The target was the DNA-binding protein H-NS from Alphaproteobacteria, possibly just one domain of it. The site lay in the C-terminal part of the sequence and consisted mostly of loops, and the binder was an antibody Fv.

Target sequence: MNLDKMNKAELLELQKKVGAAVKNYDDRIRAEAQNKLEAMAKEMGFSLADFTGGKKGKATSAAPKYVHPENPGKTWSGRGRQPQWFKDAIDSGKKPEDLAI

Starting design: VH: QVQLQESGPGLVKPSQTLSLTCTVSGYSISSGHFWNWIRQHPGKGLEWIGYIAKTGSTSYNPSLKSRVTISRDTSKNQFSLKLSSVTAADTAVYYCARLVPPKQYWGQGTLVTVSS VL: DVVMTQSPLSLPVTLGQPASISCRSSQSLLDEDGNQGLEWFQQRPGQSPRLLIYGASNRASGVPDRFSGSGSGTDFTLKISRVEAEDVGVYYCYQGFNKPHTFGQGTKLEIK

Folding the sequences together gives this model.
Amino acid sequence: MNLDKMNKAELLELQKKVGAAVKNYDDRIRAEAQNKLEAMAKEMGFSLADFTGGKKGKATSAAPKYVHPENPGKTWSGRGRQPQWFKDAIDSGKKPEDLAI
Amino acid sequence: QVQLQESGPGLVKPSQTLSLTCTVSGYSISSGHFWNWIRQHPGKGLEWIGYIAKTGSTSYNPSLKSRVTISRDTSKNQFSLKLSSVTAADTAVYYCARLVPPKQYWGQGTLVTVSS
Amino acid sequence: DVVMTQSPLSLPVTLGQPASISCRSSQSLLDEDGNQGLEWFQQRPGQSPRLLIYGASNRASGVPDRFSGSGSGTDFTLKISRVEAEDVGVYYCYQGFNKPHTFGQGTKLEIK
Repeated sequence: MNLDKMNKAELLELQKKVGAAVKNYDDRIRAEAQNKLEAMAKEMGFSLADFTGGKKGKATSAAPKYVHPENPGKTWSGRGRQPQWFKDAIDSGKKPEDLAI
Repeated sequence: QVQLQESGPGLVKPSQTLSLTCTVSGYSISSGHFWNWIRQHPGKGLEWIGYIAKTGSTSYNPSLKSRVTISRDTSKNQFSLKLSSVTAADTAVYYCARLVPPKQYWGQGTLVTVSS
Repeated sequence: DVVMTQSPLSLPVTLGQPASISCRSSQSLLDEDGNQGLEWFQQRPGQSPRLLIYGASNRASGVPDRFSGSGSGTDFTLKISRVEAEDVGVYYCYQGFNKPHTFGQGTKLEIK
């Protein structure tokens, strides 16, 4: 295919078709990969969540208790290893109740 | 029980400043960590506008940053949104919210229409 | 910005059948402590959004157990094991780890 012989309208249509094809391919491959990984984990007695995030399978047993003072996405249940951001806040003079949700 | 309620004009003319207030009851905004504004364009999805933190720090969506101010009045237990230089593209339902899990609180939303 | 991509965008489902919604983030939502910054919201027609799932897999209070979340890092799934009429609405994934905070495009669940 010689792109230098195509007019601009033909080039734009080709670009659109290629973009759509790439998007469909990525979506299909991603779904297939997810399904295979879920199936493999299930056969071994796990869910994908057991491998991602480092959790021990008790995610629903420990609700967030503290929140980062400047990042609402960072929370801590008060159980297990103390996050560095919590240590930093305490070292700066804040108290745990200042960070409590 | 915690309630959030948006208030402000439902109609704003182009180039003016959209001004909304969220009144919080049943909970002190001084105790809450992050107080958010979110909007939803007609027939479309949700867009985060920004928040004011318990510390007084603000954070804004870069797409709106030059036009947005979020402030609070702890004596009235309110926080507010100002969006300057509005256009028809700013027509949306505006929500105030506290988005820190495990419990979140949302206002009922208020439609603001930008029209001449 | 962290792009949140939902699939499908439209989900017609027969009553009583399962439904599954995917969300992919352009960056990992896993923090150094193993927590996930991924949340799922439900918005019923004419209502405000409500939290369904936080931390990728934890049901919020009052959410029926037919709703479950799974996934980690960049790929997440919301499942409804048995769709009921009250489940009609739009479902959003959301991340608040990175600024700006971002939502997925939404998935409209309808009874066919």

Antibody residues are marked HC (heavy chain) or LC (light chain) and numbered sequentially along each chain; unmarked residues belong to the target. All structures and changes in binding were predicted, not measured.

The first candidate carried LC p.Gly34Asp, at a CDR-L1 glycine with no lasting target contact. Against the starting design, it tied on predicted affinity and was not kept. The aspartate only grazed Lys58, while HC Phe34 lost contact with Pro69 and HC Thr55 lost its hydrogen bond to Glu70. Merely bringing opposite charges near each other seemed insufficient.

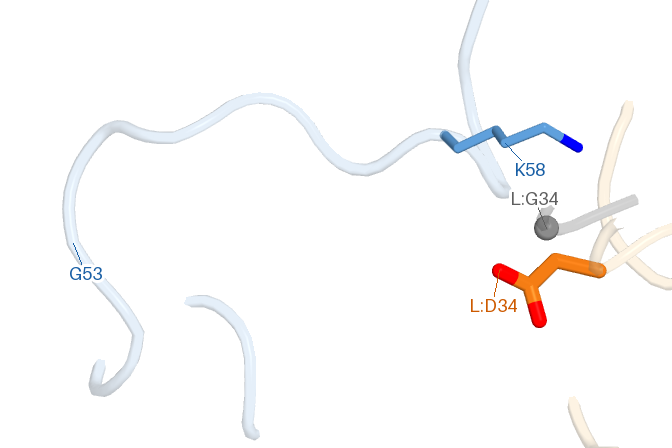
LC p.Gly34Asp near Gly53 and Lys58, with the old side chain gray, the new one orange and target residues blue. Only one of the repeated predictions is pictured each time, with dashes for its possible hydrogen bonds; the discussion ignores those that don't recur across predictions.

HC p.Tyr51Asp replaced a CDR-H2 tyrosine that hydrogen-bonded to the Glu70 backbone and rested against Pro72. The modelled complex was less stable, and the tyrosine stayed. The variant could not be placed reliably, but aspartate probably lacked the reach and brought an unwelcome negative charge toward Glu70.

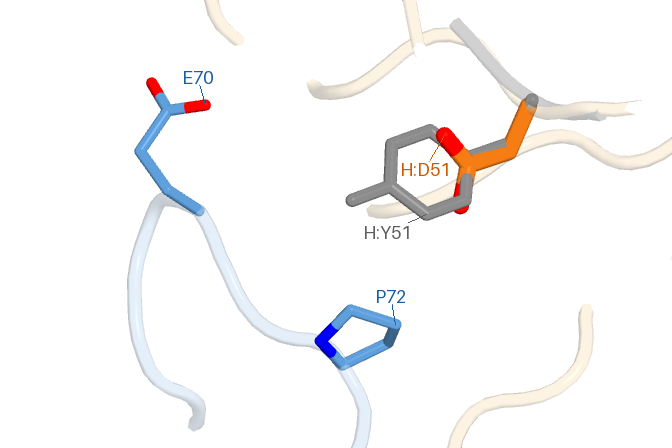
HC p.Tyr51Asp laid onto the earlier pose, with Glu70 and Pro72.

LC p.Phe97Leu changed a CDR-L3 residue that touched Gly73 and hydrogen-bonded through its backbone to Asn71. Carrying it, the binder was predicted to bind better, and it became the best design so far. In a shifted pose, leucine kept those contacts and also met Lys74, which gained a salt bridge with LC Asp31. The smaller side chain may have let the loops settle closer together.

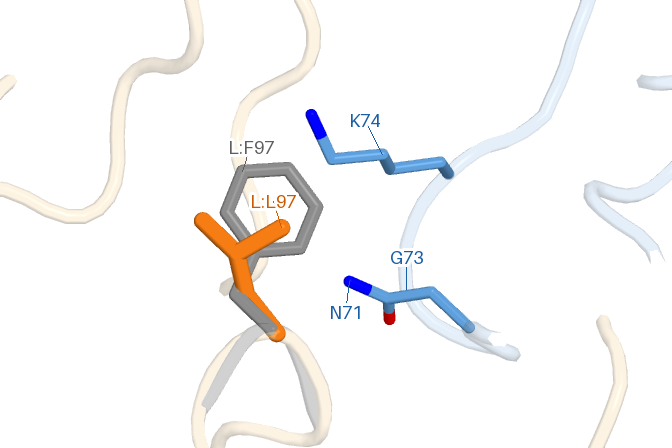
LC p.Phe97Leu with Asn71, Gly73 and Lys74, the old binder laid onto the new pose.

HC p.Phe34Gln removed a CDR-H1 ring that lay against Val67, Pro69, Glu70, Asn71 and Pro72. Against the best design so far, the variant lost heavily on predicted affinity and was dropped. No trustworthy pose emerged. A polar amide was presumably a poor substitute for a broad, nonpolar face.

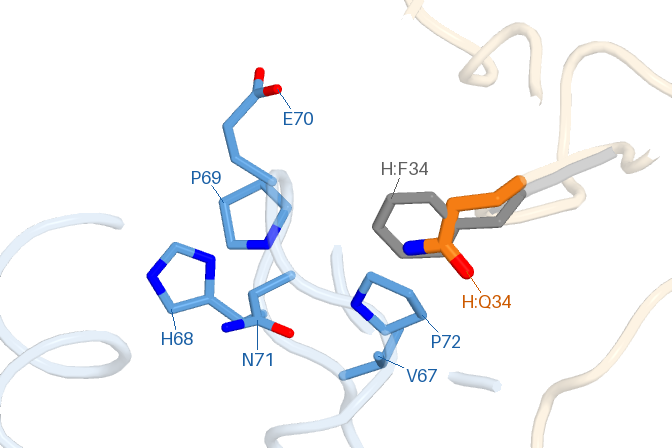
HC p.Phe34Gln laid onto the earlier pose, with the target stretch from Val67 to Pro72.

HC p.His33Trp/p.Tyr51Ile altered the tyrosine beside Glu70 and Pro72 together with a CDR-H1 histidine that touched Val67, Leu99 and Ala100 and hydrogen-bonded to the Ala100 backbone. The predicted complex was less stable, so neither mutation was kept. Its geometry was uncertain. Tryptophan may have been too bulky, and isoleucine had no hydroxyl to offer, but their effects could not be separated.

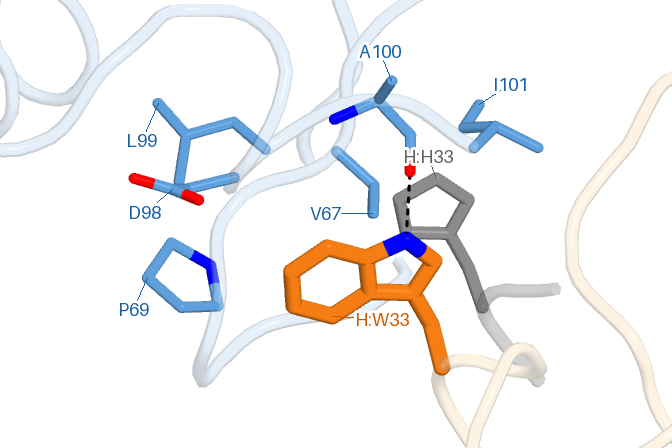
HC p.His33Trp with Val67, Pro69 and Asp98 through Ile101.

HC p.Arg98Val shortened a CDR-H3 residue that just brushed Ile101. This candidate was expected to bind worse and was set aside. Valine made no sustained contact, and the pose moved. HC Val100 gained Pro72 and HC Lys103 engaged Ile101, but HC His33 lost Val67, Leu99 and its hydrogen bond to Ala100, which probably outweighed those gains.

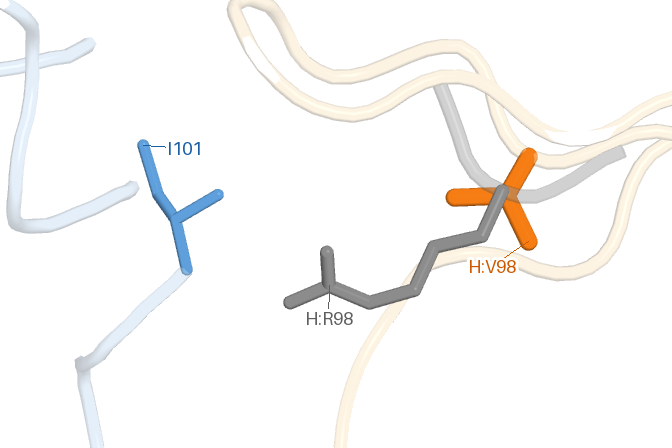
HC p.Arg98Val with Ile101.

LC p.Asp31Glu lengthened the CDR-L1 acid that formed a salt bridge with Lys74. It lost on computed affinity, and aspartate was retained. The pose shifted, the glutamate touched Lys74 without forming the bridge, and LC Glu32 lost its own bridge to that lysine. The charge was unchanged, so the extra methylene likely upset the geometry.

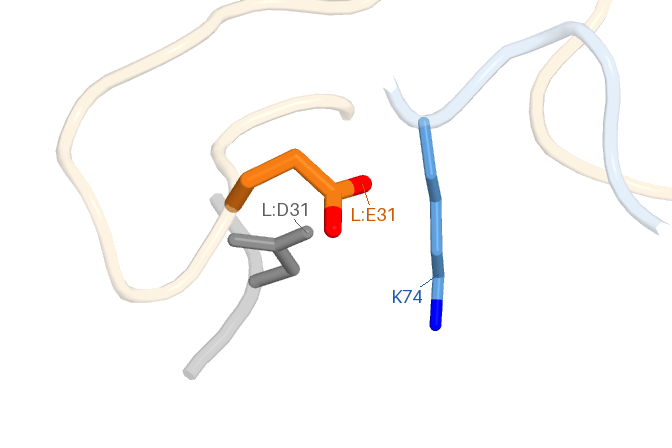
LC p.Asp31Glu with Lys74.

HC p.Phe34Met exchanged the ring lying along Val67 and Pro69 through Pro72 for a flexible, nonpolar chain. The complex was predicted to be far less stable, and the mutation was discarded. With no dependable pose, the reason could only be inferred: hydrophobicity apparently did not suffice without the ring's flat, rigid shape.

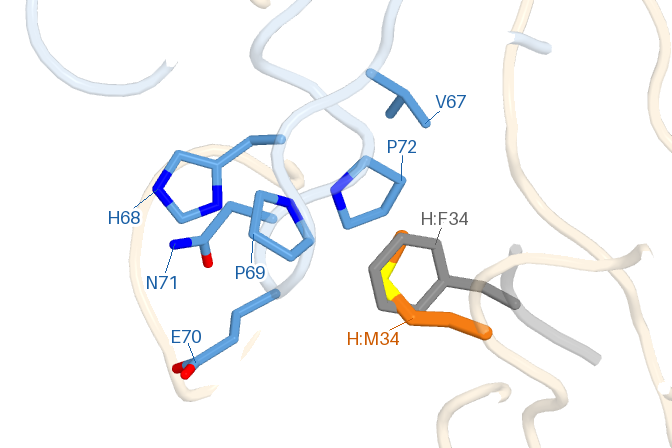
HC p.Phe34Met with Val67 through Pro72.

HC p.Gln104Ala trimmed a CDR-H3 residue that had no persistent contact with the target. With it, the binder was predicted to bind better, and the mutation was carried forward. Alanine made no regular contact either, the pose shifted, and the bridge from LC Asp31 to Lys74 disappeared. The contacts did not explain the gain, though an effect on loop shape was possible.

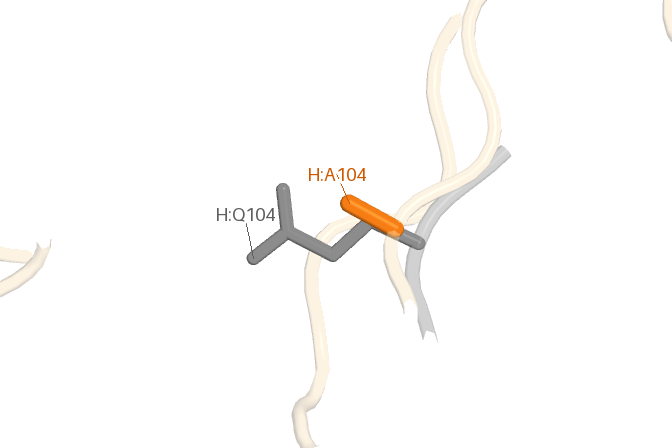
HC p.Gln104Ala, the old binder laid onto the new pose, with no target residue close enough to draw.

HC p.Ser57Ala removed a CDR-H2 hydroxyl that hydrogen-bonded to Glu70. The candidate fell behind the best design so far in predicted affinity and was not adopted. Alanine no longer engaged the target, and since the two residues differ by only an oxygen, the missing hydrogen bond was the likely cause.

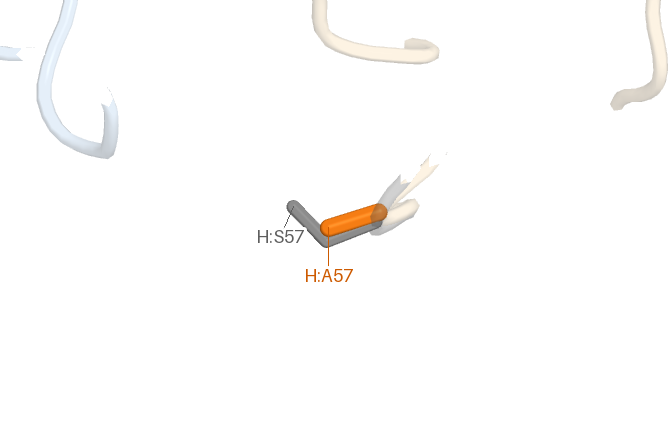
HC p.Ser57Ala, the old binder laid onto the new pose, with no target residue in range.

LC p.Gly96Leu added a side chain to a CDR-L3 position that shared a backbone hydrogen bond with Gly73. The modelled complex was more stable, making this the best design so far. Leucine preserved the bond and nestled against Pro72 and Gly73, although LC Leu97 lost touch with Gly73. It probably covered surface that glycine had left open.

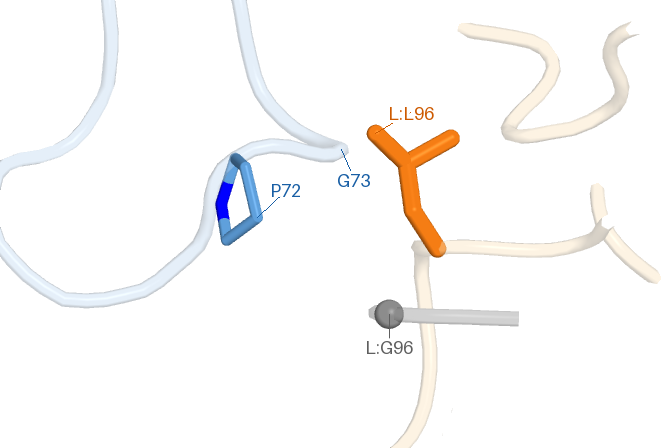
LC p.Gly96Leu with Pro72 and Gly73.

HC p.Phe34Asp put a short acid in place of the ring that contacted Val67 and Pro69 through Pro72. The binder was expected to bind far worse, and phenylalanine stayed. Its position on the target was again unresolved. As with glutamine and methionine, losing the ring was the likely problem, perhaps compounded by repulsion from Glu70.

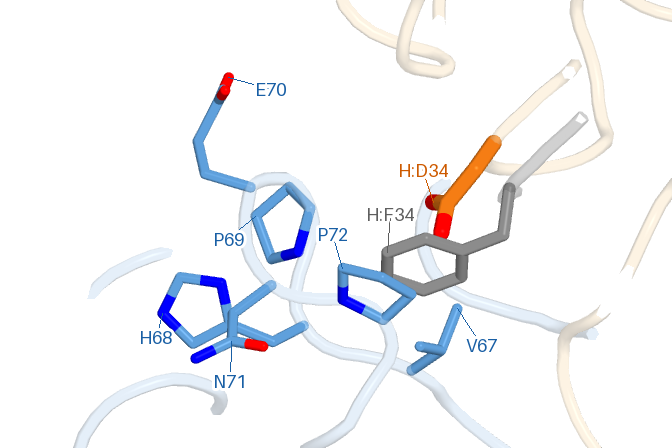
HC p.Phe34Asp with Val67 through Pro72.

HC p.Ser59Thr added a methyl group to a CDR-H2 residue that did not consistently reach the target. It roughly tied on predicted affinity and was left behind. Threonine did not engage the target either, which may explain the tie, and a new contact between LC Ser28 and Asp27 brought no evident benefit.

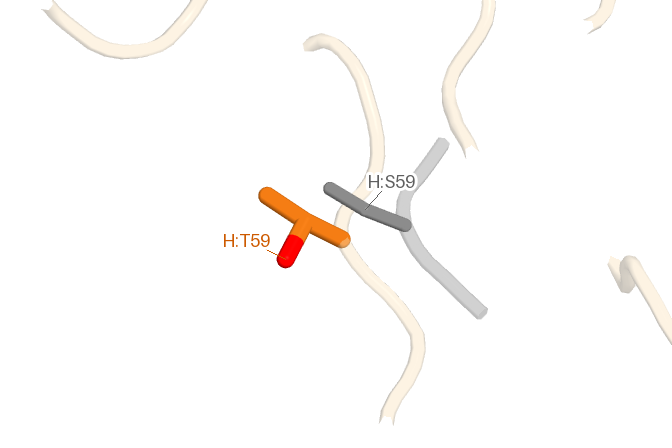
HC p.Ser59Thr, with no target residue near enough to show.

HC p.Arg98Tyr/p.Lys103Phe replaced two basic CDR-H3 residues, the arginine that skimmed Ile101 and a lysine with no stable contact. The predicted complex was more stable, and both mutations were carried forward. HC Tyr98 held no contact, HC Phe103 leaned on Ile101, and HC His33 regained packing against Ala100. A ring against isoleucine plausibly helped, but neither mutation was tested alone.

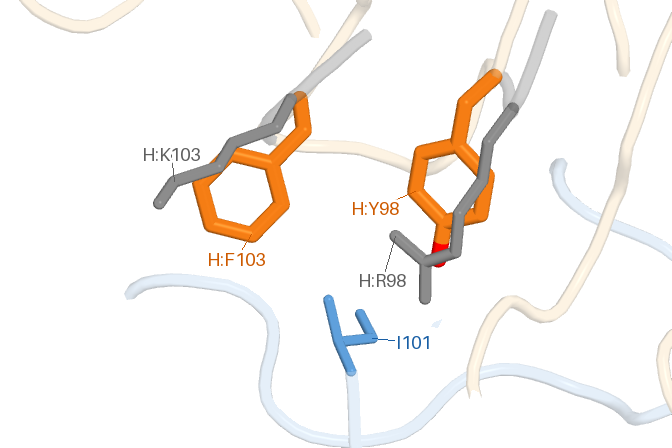
HC p.Arg98Tyr/p.Lys103Phe with Ile101.

HC p.Val100His enlarged a CDR-H3 residue that sat against Val67 and Ile101. The binder was predicted to bind much like the best design so far, which remained in place. Histidine kept those partners and added Pro72, and HC Pro102 reached Ile101, but HC His33 lost packing against Ala100. The gains and the loss may have cancelled.

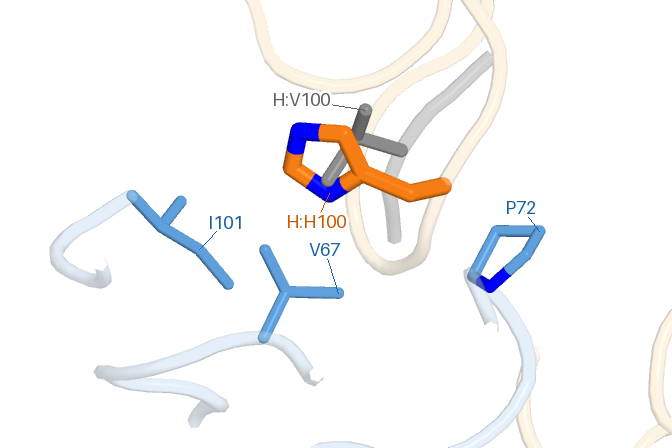
HC p.Val100His with Val67, Pro72 and Ile101.

HC p.His33Met/p.Pro101Val changed the histidine bonded to Ala100 and packed against Val67 and Leu99, along with a CDR-H3 proline lightly touching Pro64, Pro72, Thr75 and Ile101. The variant lost on predicted affinity and was not kept. Methionine held Val67 and Leu99 but not Ala100, while valine kept the proline's faint contacts except Pro72. Either the lost hydrogen bond or a less rigid loop could have been responsible.

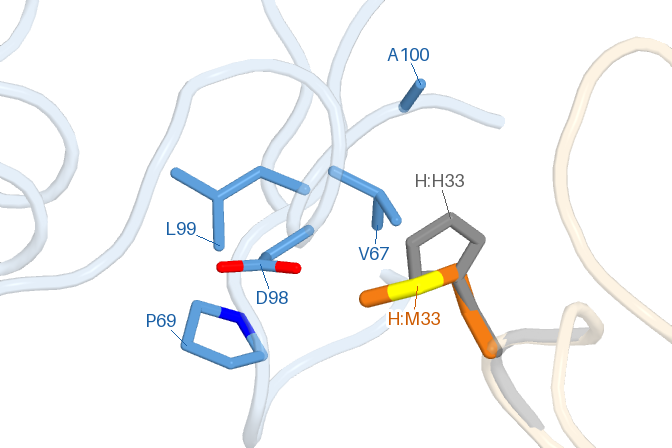
HC p.His33Met with Val67, Pro69 and Asp98 through Ala100, the old binder laid onto the new pose.

The best design overall combined HC p.Arg98Tyr/p.Lys103Phe/p.Gln104Ala with LC p.Gly96Leu/p.Phe97Leu. It was predicted to bind far better than the starting design, and its interface was modelled with confidence. In that model, LC Asp31 again bridged to Lys74 and LC Leu97 again touched Gly73.

Final design: VH: QVQLQESGPGLVKPSQTLSLTCTVSGYSISSGHFWNWIRQHPGKGLEWIGYIAKTGSTSYNPSLKSRVTISRDTSKNQFSLKLSSVTAADTAVYYCAYLVPPFAYWGQGTLVTVSS VL: DVVMTQSPLSLPVTLGQPASISCRSSQSLLDEDGNQGLEWFQQRPGQSPRLLIYGASNRASGVPDRFSGSGSGTDFTLKISRVEAEDVGVYYCYQLLNKPHTFGQGTKLEIK

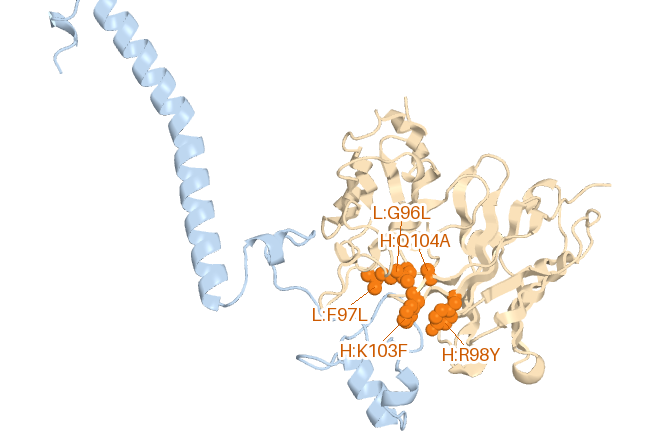
The whole final complex, with the target pale blue, the binder pale orange and the side chains that differ from the start as orange spheres.

Taken together, the predictions favored a close fit around the target loop from Val67 to Lys74. This meant a phenylalanine ring at HC 34, tyrosine at HC 51, a hydroxyl at HC 57 for Glu70, and leucines at LC 96 and LC 97 against Pro72, Gly73 and Lys74. For Lys74, the shorter acid was preferred at LC 31, beside LC Glu32. At the target's C-terminus, the favored design kept HC His33 bonded to Ala100 and set HC Phe103 against Ile101, with the caveat that both positions were changed only in paired mutations. Alanine was preferred to glutamine at HC 104 for reasons the contacts did not reveal. The predictions argued most strongly against replacing HC Phe34, and also against removing hydrogen bonds to Glu70, lengthening LC Asp31 or placing valine alone at HC 98.